The target is FlgB from a Poribacteria bacterium, a protein of the rod in the flagellar basal body.

Target sequence: MPGLFDSVSKMLEVAIRGTVLRHNIIANNISNADTPGYQAMDISFEGLLRRVLSGEVDPERVDMTPKLDYSPLRLAGLDDEKDNGVELILEPGEEVKLDANTVDIDREMTKLAENLIMHNAFVRLLNAKYRILKTAINGRA

The site is mostly helical. It combines nonpolar target residues, including Met11, Leu53, Ile117, Met118, Phe122 and Leu125, with charged ones such as Arg22, Glu46, Glu114, Arg124 and Lys129. The binder is a 90-residue miniprotein that meets this surface with its first three helices and a loop.

Starting binder: SEEAEEFRELLLEVVRNDPDITPDEAGAAGAFYFRLRNGGISPEELLREYRERVAGKSPEEQKRIMREFLREVGFSEEEIDEIISKFDNL

This is the structural model for those sequences.
């Protein structure tokens, strides 16, 4: 029988790992804001978080490598074996620069700040979860 | 939904007992809770909308906007009062 804290704790751990990975991707976008032909990238791991929370995926066995989700069978709806990992997103940008670079620096800086806020929130929640568990194990209220 | 309720209780625990949590961080956790309950708009989009709404506002207007946001997220008025009170004292 899975323990009650296992699902939420596991989901929070994956979320924290996802935000760290996302930070690096956004930082790379920012570092390449002037690189001709560079296409900004992002990731999504929300589907992964839902499956971890439901117990469908064991987070210790998840490959966090971002991957484009364009398998022909999956796109056609013929393969219900979904990639349980992190989805890579190619960002087209709202404005096309003359150098074909898709980085919007203001948007990337906004994403970076938002990602940090999400990361810190998940860390605080995970720490609180551990405090509650520690209290219950030790018999303290 | 049981997992969502556990997440909600954990968020309230953090708001009550973590001296370092910021309004933005509480908002982020609230946005994520909303997503767990309802699906739909991403937590990131909700957080962005919240931050845009409070940008440049007076502290009193920020509090009103935070109350509206927490109500939209699905907290009771008692829970909202407790959350707002925490940030009045910081």
């Amino acid at each position: 029988m899975p323990g009650l804290f296992d699902s939420v704790s596991k989901m929070l751990e994956v979320a924290i790992r996802g935000t760290v990975l996302r930070h690096n991707i956004i930082a790379n976008n920012i570092s390449n804001a002037d690189t001709p032909g560079y296409q900004a990238m992002d990731i999504s791991f929300e589907g992964l978080l839902r499956r971890v929370l439901s117990g469908e995926v064991d987070p210790e066995r998840v490959d966090m490598t971002p991957k484009l989700d364009y398998s022909p069978l999956r796109l056609a709806g013929l393969d219900d074996e979904k990639d349980n990992g992190v989805e890579l997103i190619l960002e087209p940008g709202e404005e096309v620069k003359l150098d074909a670079n898709t980085v919007d620096i203001d948007r990337e800086m906004t994403k970076l700040a938002e990602n940090l806020i999400m990361h810190n929130a998940f860390v605080r929640l995970l720490n609180a979860k551990y405090r509650i568990l520690k209290t219950a194990i030790n018999g303290r209220a | 939904s049981e997992e969502a309720e556990e997440f909600r209780e954990l968020l309230l625990e953090v708001v009550r007992n973590d001296p370092d949590i910021t309004p933005d961080e509480a908002g982020a956790a609230g946005a994520f809770y909303f997503r767990l309950r309802n699906g739909g708009i991403s937590p990131e989009e909700l957080l962005r909308e919240y931050r845009e709404r409070v940008a440049g506002k007076s502290p009193e207007e920020q509090k009103r906007i935070m109350r509206e946001f927490l109500r939209e997220v699905g907290f009771s008025e008692e829970e909202i009062d407790e959350i707002i009170s925490k940030f009045d004292n910081l």

Every structure and binding outcome described here is a computational prediction, not a measurement. Each design is made from, and compared with, the best so far, called the working design.

The first design combines L47F and E52R in helix 3, and the modelled interaction gets stronger. Binder Leu47 lies against target Glu114, Ile117 and Met118. The phenylalanine keeps Glu114 and Ile117, while binder Arg51 also comes to rest on Glu114. Position 52 has no lasting target contact before or after. The broader aromatic face may help, but the mutations cannot be credited separately. Both enter the working design.

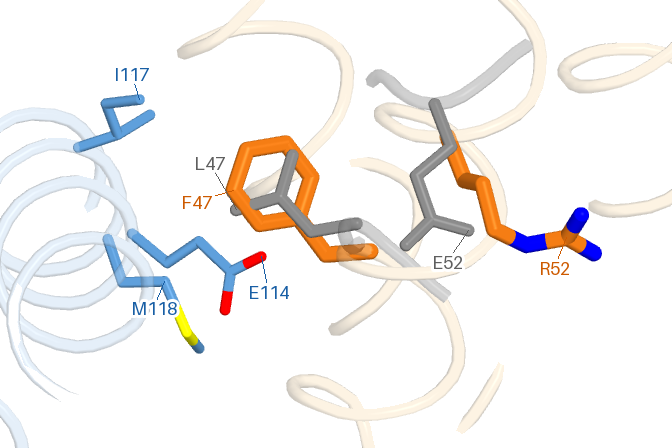
L47F and E52R near target Glu114, Ile117 and Met118, with old side chains in gray, new ones in orange and target residues in blue. Each close-up shows one of several predicted models, with close polar atoms joined by dashes; a bond that most other predictions lack is treated as absent in the text.

E44L, also in helix 3, is predicted to impair binding. Binder Glu44 forms a salt bridge with target Arg22, though it sits near the like-charged Glu46. Leucine only grazes target Arg22 and Glu114, and binder Arg48 stops packing on Glu114. A nonpolar side chain probably has little to offer among these charges, and the mutation is dropped.

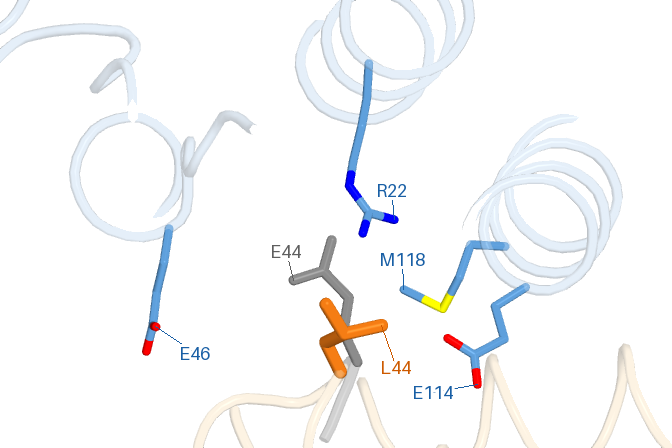
E44L with target Arg22, Glu46, Glu114 and Met118.

At the same position, E44R is predicted to be helpful. The arginine trades the salt bridge with target Arg22 for one with Asp42 and lies along Arg22 and Met118. Relief of the repulsion from target Glu46, together with a polar tip that finds a partner, may outweigh the new closeness of positive charges. The working design takes Arg44.

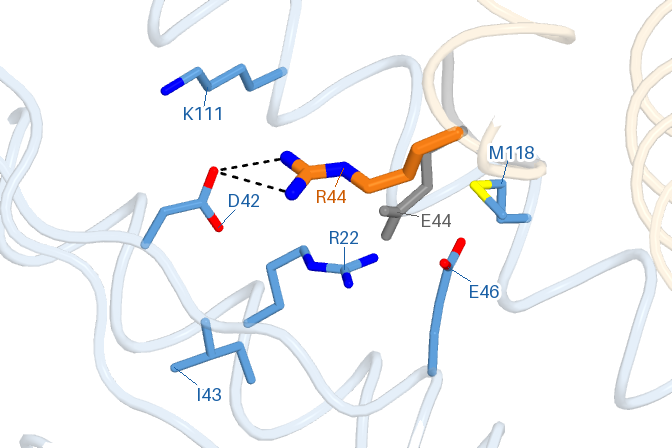
E44R with target Arg22, Asp42, Glu46 and Met118.

With L36I in helix 2, the modelled interaction gets much weaker. Binder Leu36 only brushes target Leu53, whereas isoleucine packs against it. Nearby, binder Arg44 gains a hydrogen bond to the backbone of target Ile43, and binder Arg48 sits near the like-charged target Arg22. These contacts do not readily explain so large a loss, although isoleucine's branch next to the backbone may suit the helix less well. Leu36 stays.

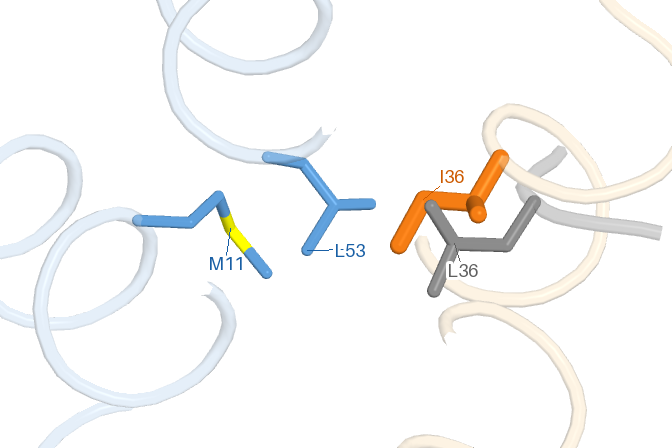
L36I with target Met11 and Leu53.

Pairing E6F in helix 1 with R51L in helix 3 is predicted to be very harmful. Phenylalanine keeps binder Glu6's contact with target Val8 and adds Phe5, but can only rest against Lys129, where the glutamate makes a salt bridge. Leucine scarcely reaches target Glu114, with which binder Arg51 both packs and pairs its charge. Either lost salt bridge could be responsible, and neither mutation is kept.

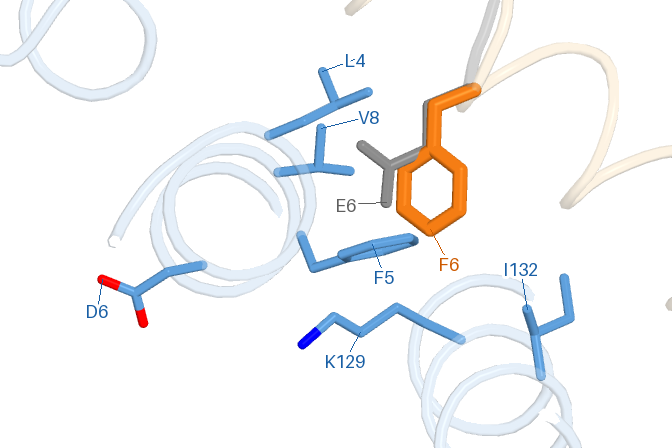
E6F with target Phe5, Val8 and Lys129.

L10G with R51Y is predicted to impair binding severely. In helix 1, binder Leu10 covers target Ala128 and Lys129; glycine leaves little contact and tends to destabilize helices. Tyrosine at 51 lies on target Glu114 and Ile117 but forms no salt bridge. Binder Phe7 also loses target Met11, and binder Arg44 loses Met118. The blame cannot be divided, and both mutations are discarded.

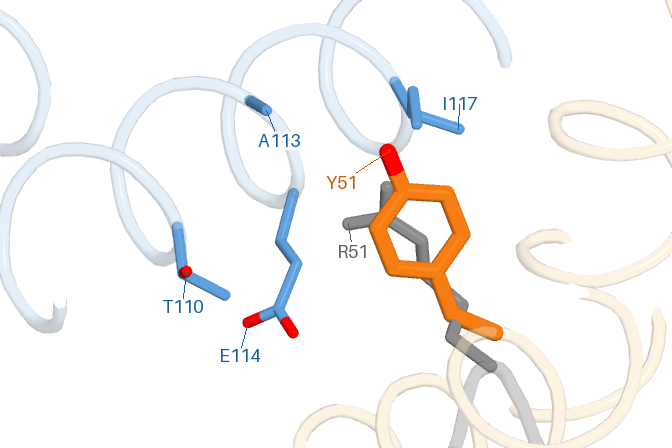
R51Y with target Glu114 and Ile117.

R48K, in helix 3, makes the modelled interaction far weaker. Both side chains are positive and both touch target Glu114, but only arginine forms the salt bridge. Binder Arg44 also comes away from target Met118. The longer reach and broad guanidinium group of arginine seem to matter beyond charge alone, so Arg48 remains.

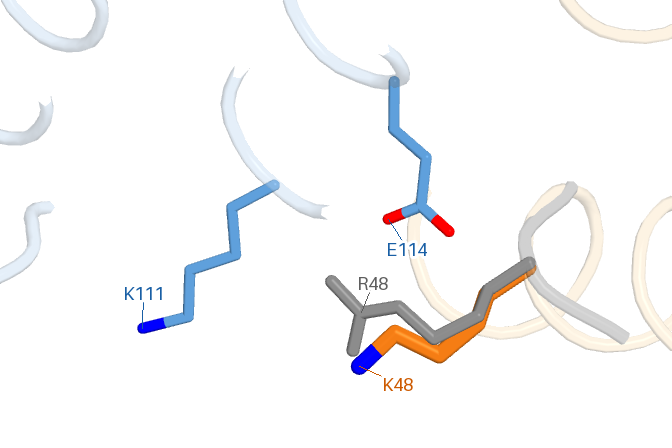
R48K with target Lys111 and Glu114.

In the loop before helix 2, I21V is predicted to be strongly harmful. Valine, one carbon smaller, still touches target Arg124, so the local contacts offer no clear explanation. Farther away, binder Arg44 stops packing on target Met118 and binder Arg51 on Glu114, which may reflect a shift in how the binder sits. Ile21 is retained.

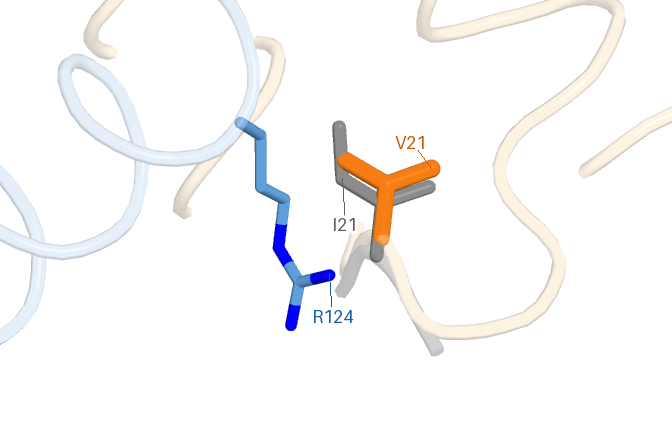
I21V with target Arg124.

The modelled interaction weakens sharply with E25S in helix 2. Binder Glu25 lies against target Ile117, Asn120 and Arg124 and forms a salt bridge with the last. The shorter serine hydrogen-bonds to the backbone of Ile117 and touches Ala121. Binder Asp20 picks up a salt bridge with target Arg124, but helix 3 loses packing on target Met118 and Glu114. Glutamate's length and charge probably both count, and it stays.

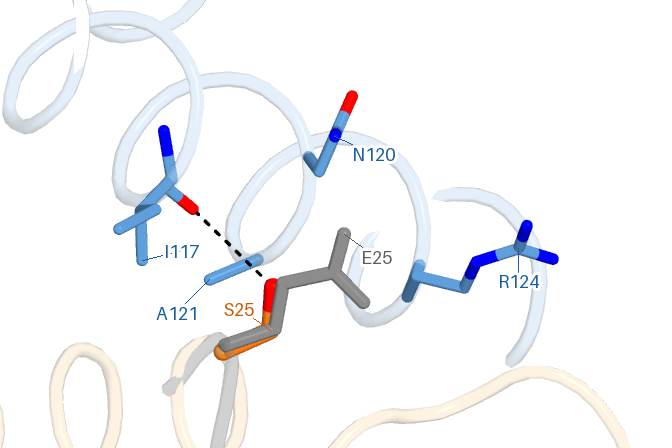
E25S with target Ile117, Asn120, Ala121 and Arg124.

R35W, in helix 2, is predicted to improve binding. Binder Arg35 forms a salt bridge with target Glu46. Tryptophan gives this up, lies across target Glu46 and Arg50, and makes a backbone hydrogen bond with Arg50. An aromatic ring plausibly suits the carbon portions of these side chains, and it puts no positive charge beside Arg50. Trp35 joins the working design.

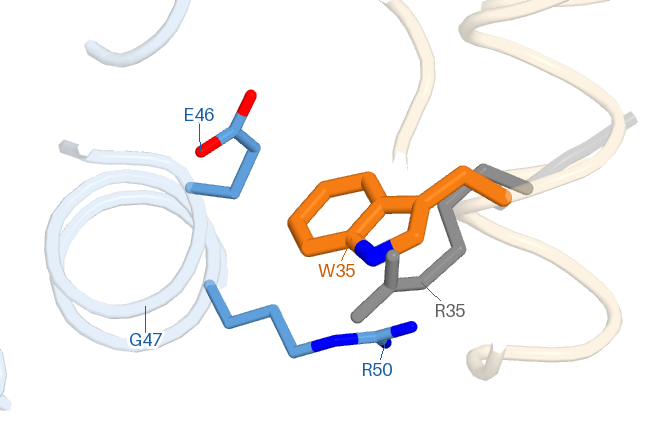
R35W with target Glu46, Gly47 and Arg50.

E3M, at the start of helix 1, leaves predicted binding about the same. Binder Glu3 touches target Leu53. Methionine adds Ser7 and Val8, and binder Trp35 gains target Leu49. Extra contact here apparently counts for little, and the mutation is not adopted.

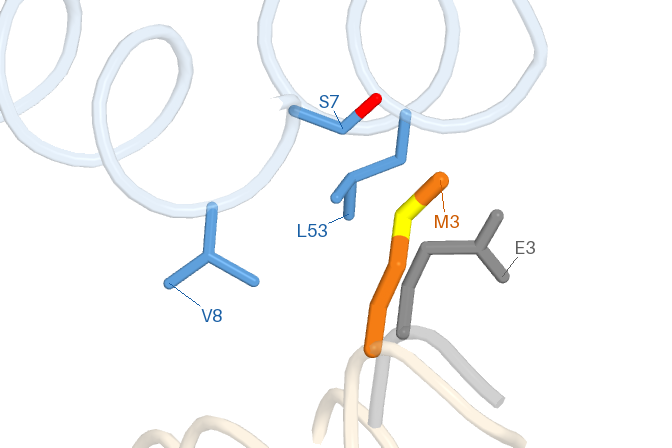
E3M with target Ser7, Val8 and Leu53.

Together, V14I and D18E are predicted to be harmless but of no benefit. In helix 1, isoleucine meets target Arg124 and Leu125 just as valine does. In the loop, glutamate preserves binder Asp18's salt bridge with target Arg124 and adds one with Arg131. The original residues seem to supply the useful chemistry already, and both remain.

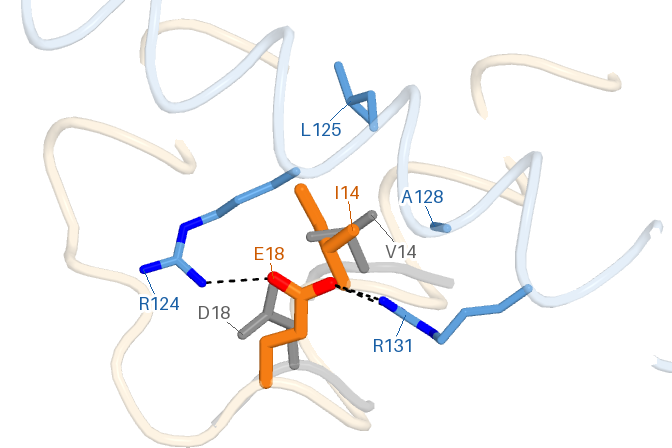
V14I and D18E with target Arg124, Leu125 and Arg131.

With W35F, the modelled interaction is essentially unchanged. Phenylalanine still covers target Glu46 and Arg50 and also touches Gly47, although the backbone hydrogen bond disappears. This suggests that an aromatic face matters more than that bond or the size of the ring. The working design keeps Trp35.

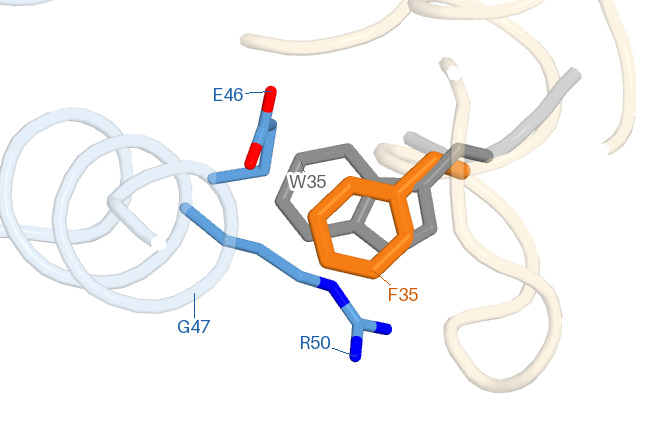
W35F with target Glu46, Gly47 and Arg50.

R44Q is predicted to be neutral. Glutamine gives up the salt bridge with target Asp42 and the packing on Arg22 and Met118, but hydrogen-bonds to Glu46 and avoids repulsion from Arg22 and Lys111. Binder Arg51 also regains its salt bridge with target Glu114. Across the residues tried, position 44 seems to favor a polar side chain without negative charge. Arg44 stays.

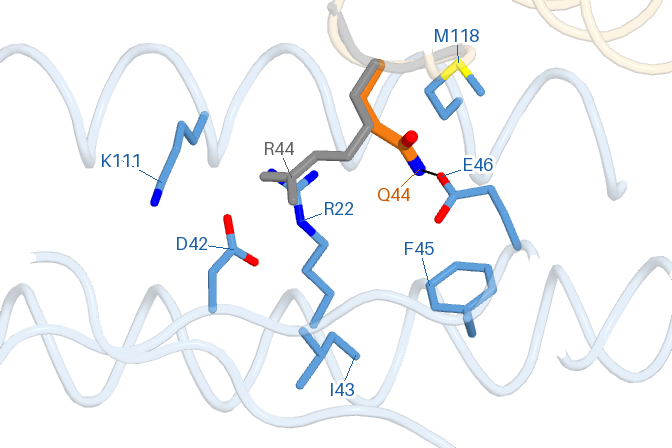
R44Q with target Arg22, Asp42, Glu46, Lys111 and Met118.

Combining F32H and P43H makes little difference to predicted binding. In helix 2, histidine keeps binder Phe32's contacts with target Met11 and Phe122 but loses Leu49. In helix 3, binder Pro43 simply rests on target Glu46, whereas histidine also hydrogen-bonds to it and reaches Met118. A loss and a gain may cancel, or both may be small. Neither mutation is carried forward.

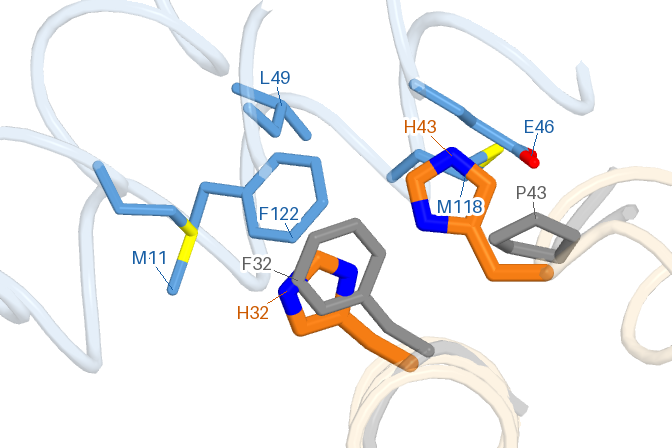
F32H and P43H with target Met11, Glu46, Leu49, Met118 and Phe122.

E3L has no appreciable effect on the modelled interaction. Leucine keeps the contact with target Leu53 and adds Ser7, while binder Trp35 gains target Leu49 and loses its backbone hydrogen bond. As with methionine, a more nonpolar side chain brings no evident advantage, and Glu3 remains.

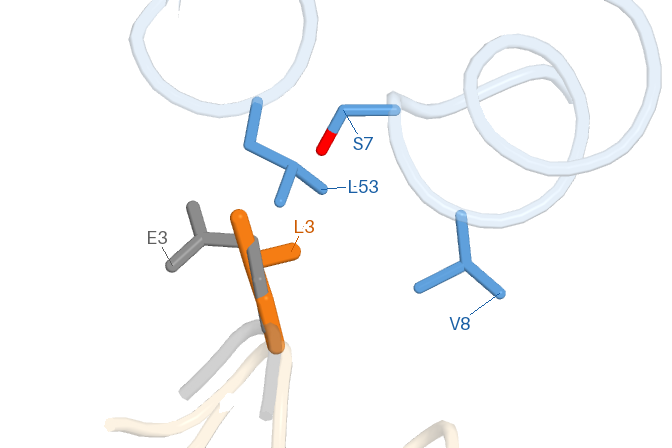
E3L with target Ser7, Val8 and Leu53.

The best design overall carries R35W, E44R, L47F and E52R. It is predicted to bind far better than the starting design, and its interface is modelled with confidence.

Final binder: SEEAEEFRELLLEVVRNDPDITPDEAGAAGAFYFWLRNGGISPRELFREYRRRVAGKSPEEQKRIMREFLREVGFSEEEIDEIISKFDNL

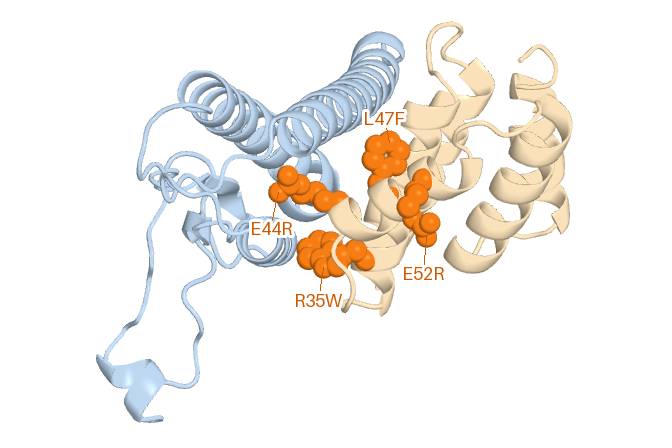
The final complex, with the target in pale blue, the binder in pale orange and side chains that differ from the start as orange spheres.

The predictions favor a binder that covers this target's nonpolar surface and pairs with the charges around it. Binder Phe7, Leu10, Val14, Phe32 and Phe47 provide the cover over target Met11, Ile117, Phe122 and Leu125, though none is varied alone. The clearest preferences are for glutamate at binder position 25, facing target Arg124, arginine at 48, facing target Glu114, and an aromatic ring at 35, over target Glu46 and Arg50. Position 44 does best with arginine or glutamine. Binder Glu6 and Arg51, opposite target Lys129 and Glu114, also look worth keeping, on the weaker evidence of paired mutations. Position 3 is tolerant, as are 14 and 18 to conservative changes made together. The predictions argue against leucine at 44, serine at 25, and any assumption that a similar residue will do: Ile21, Leu36 and Arg48 are each strongly preferred to the close relative tried.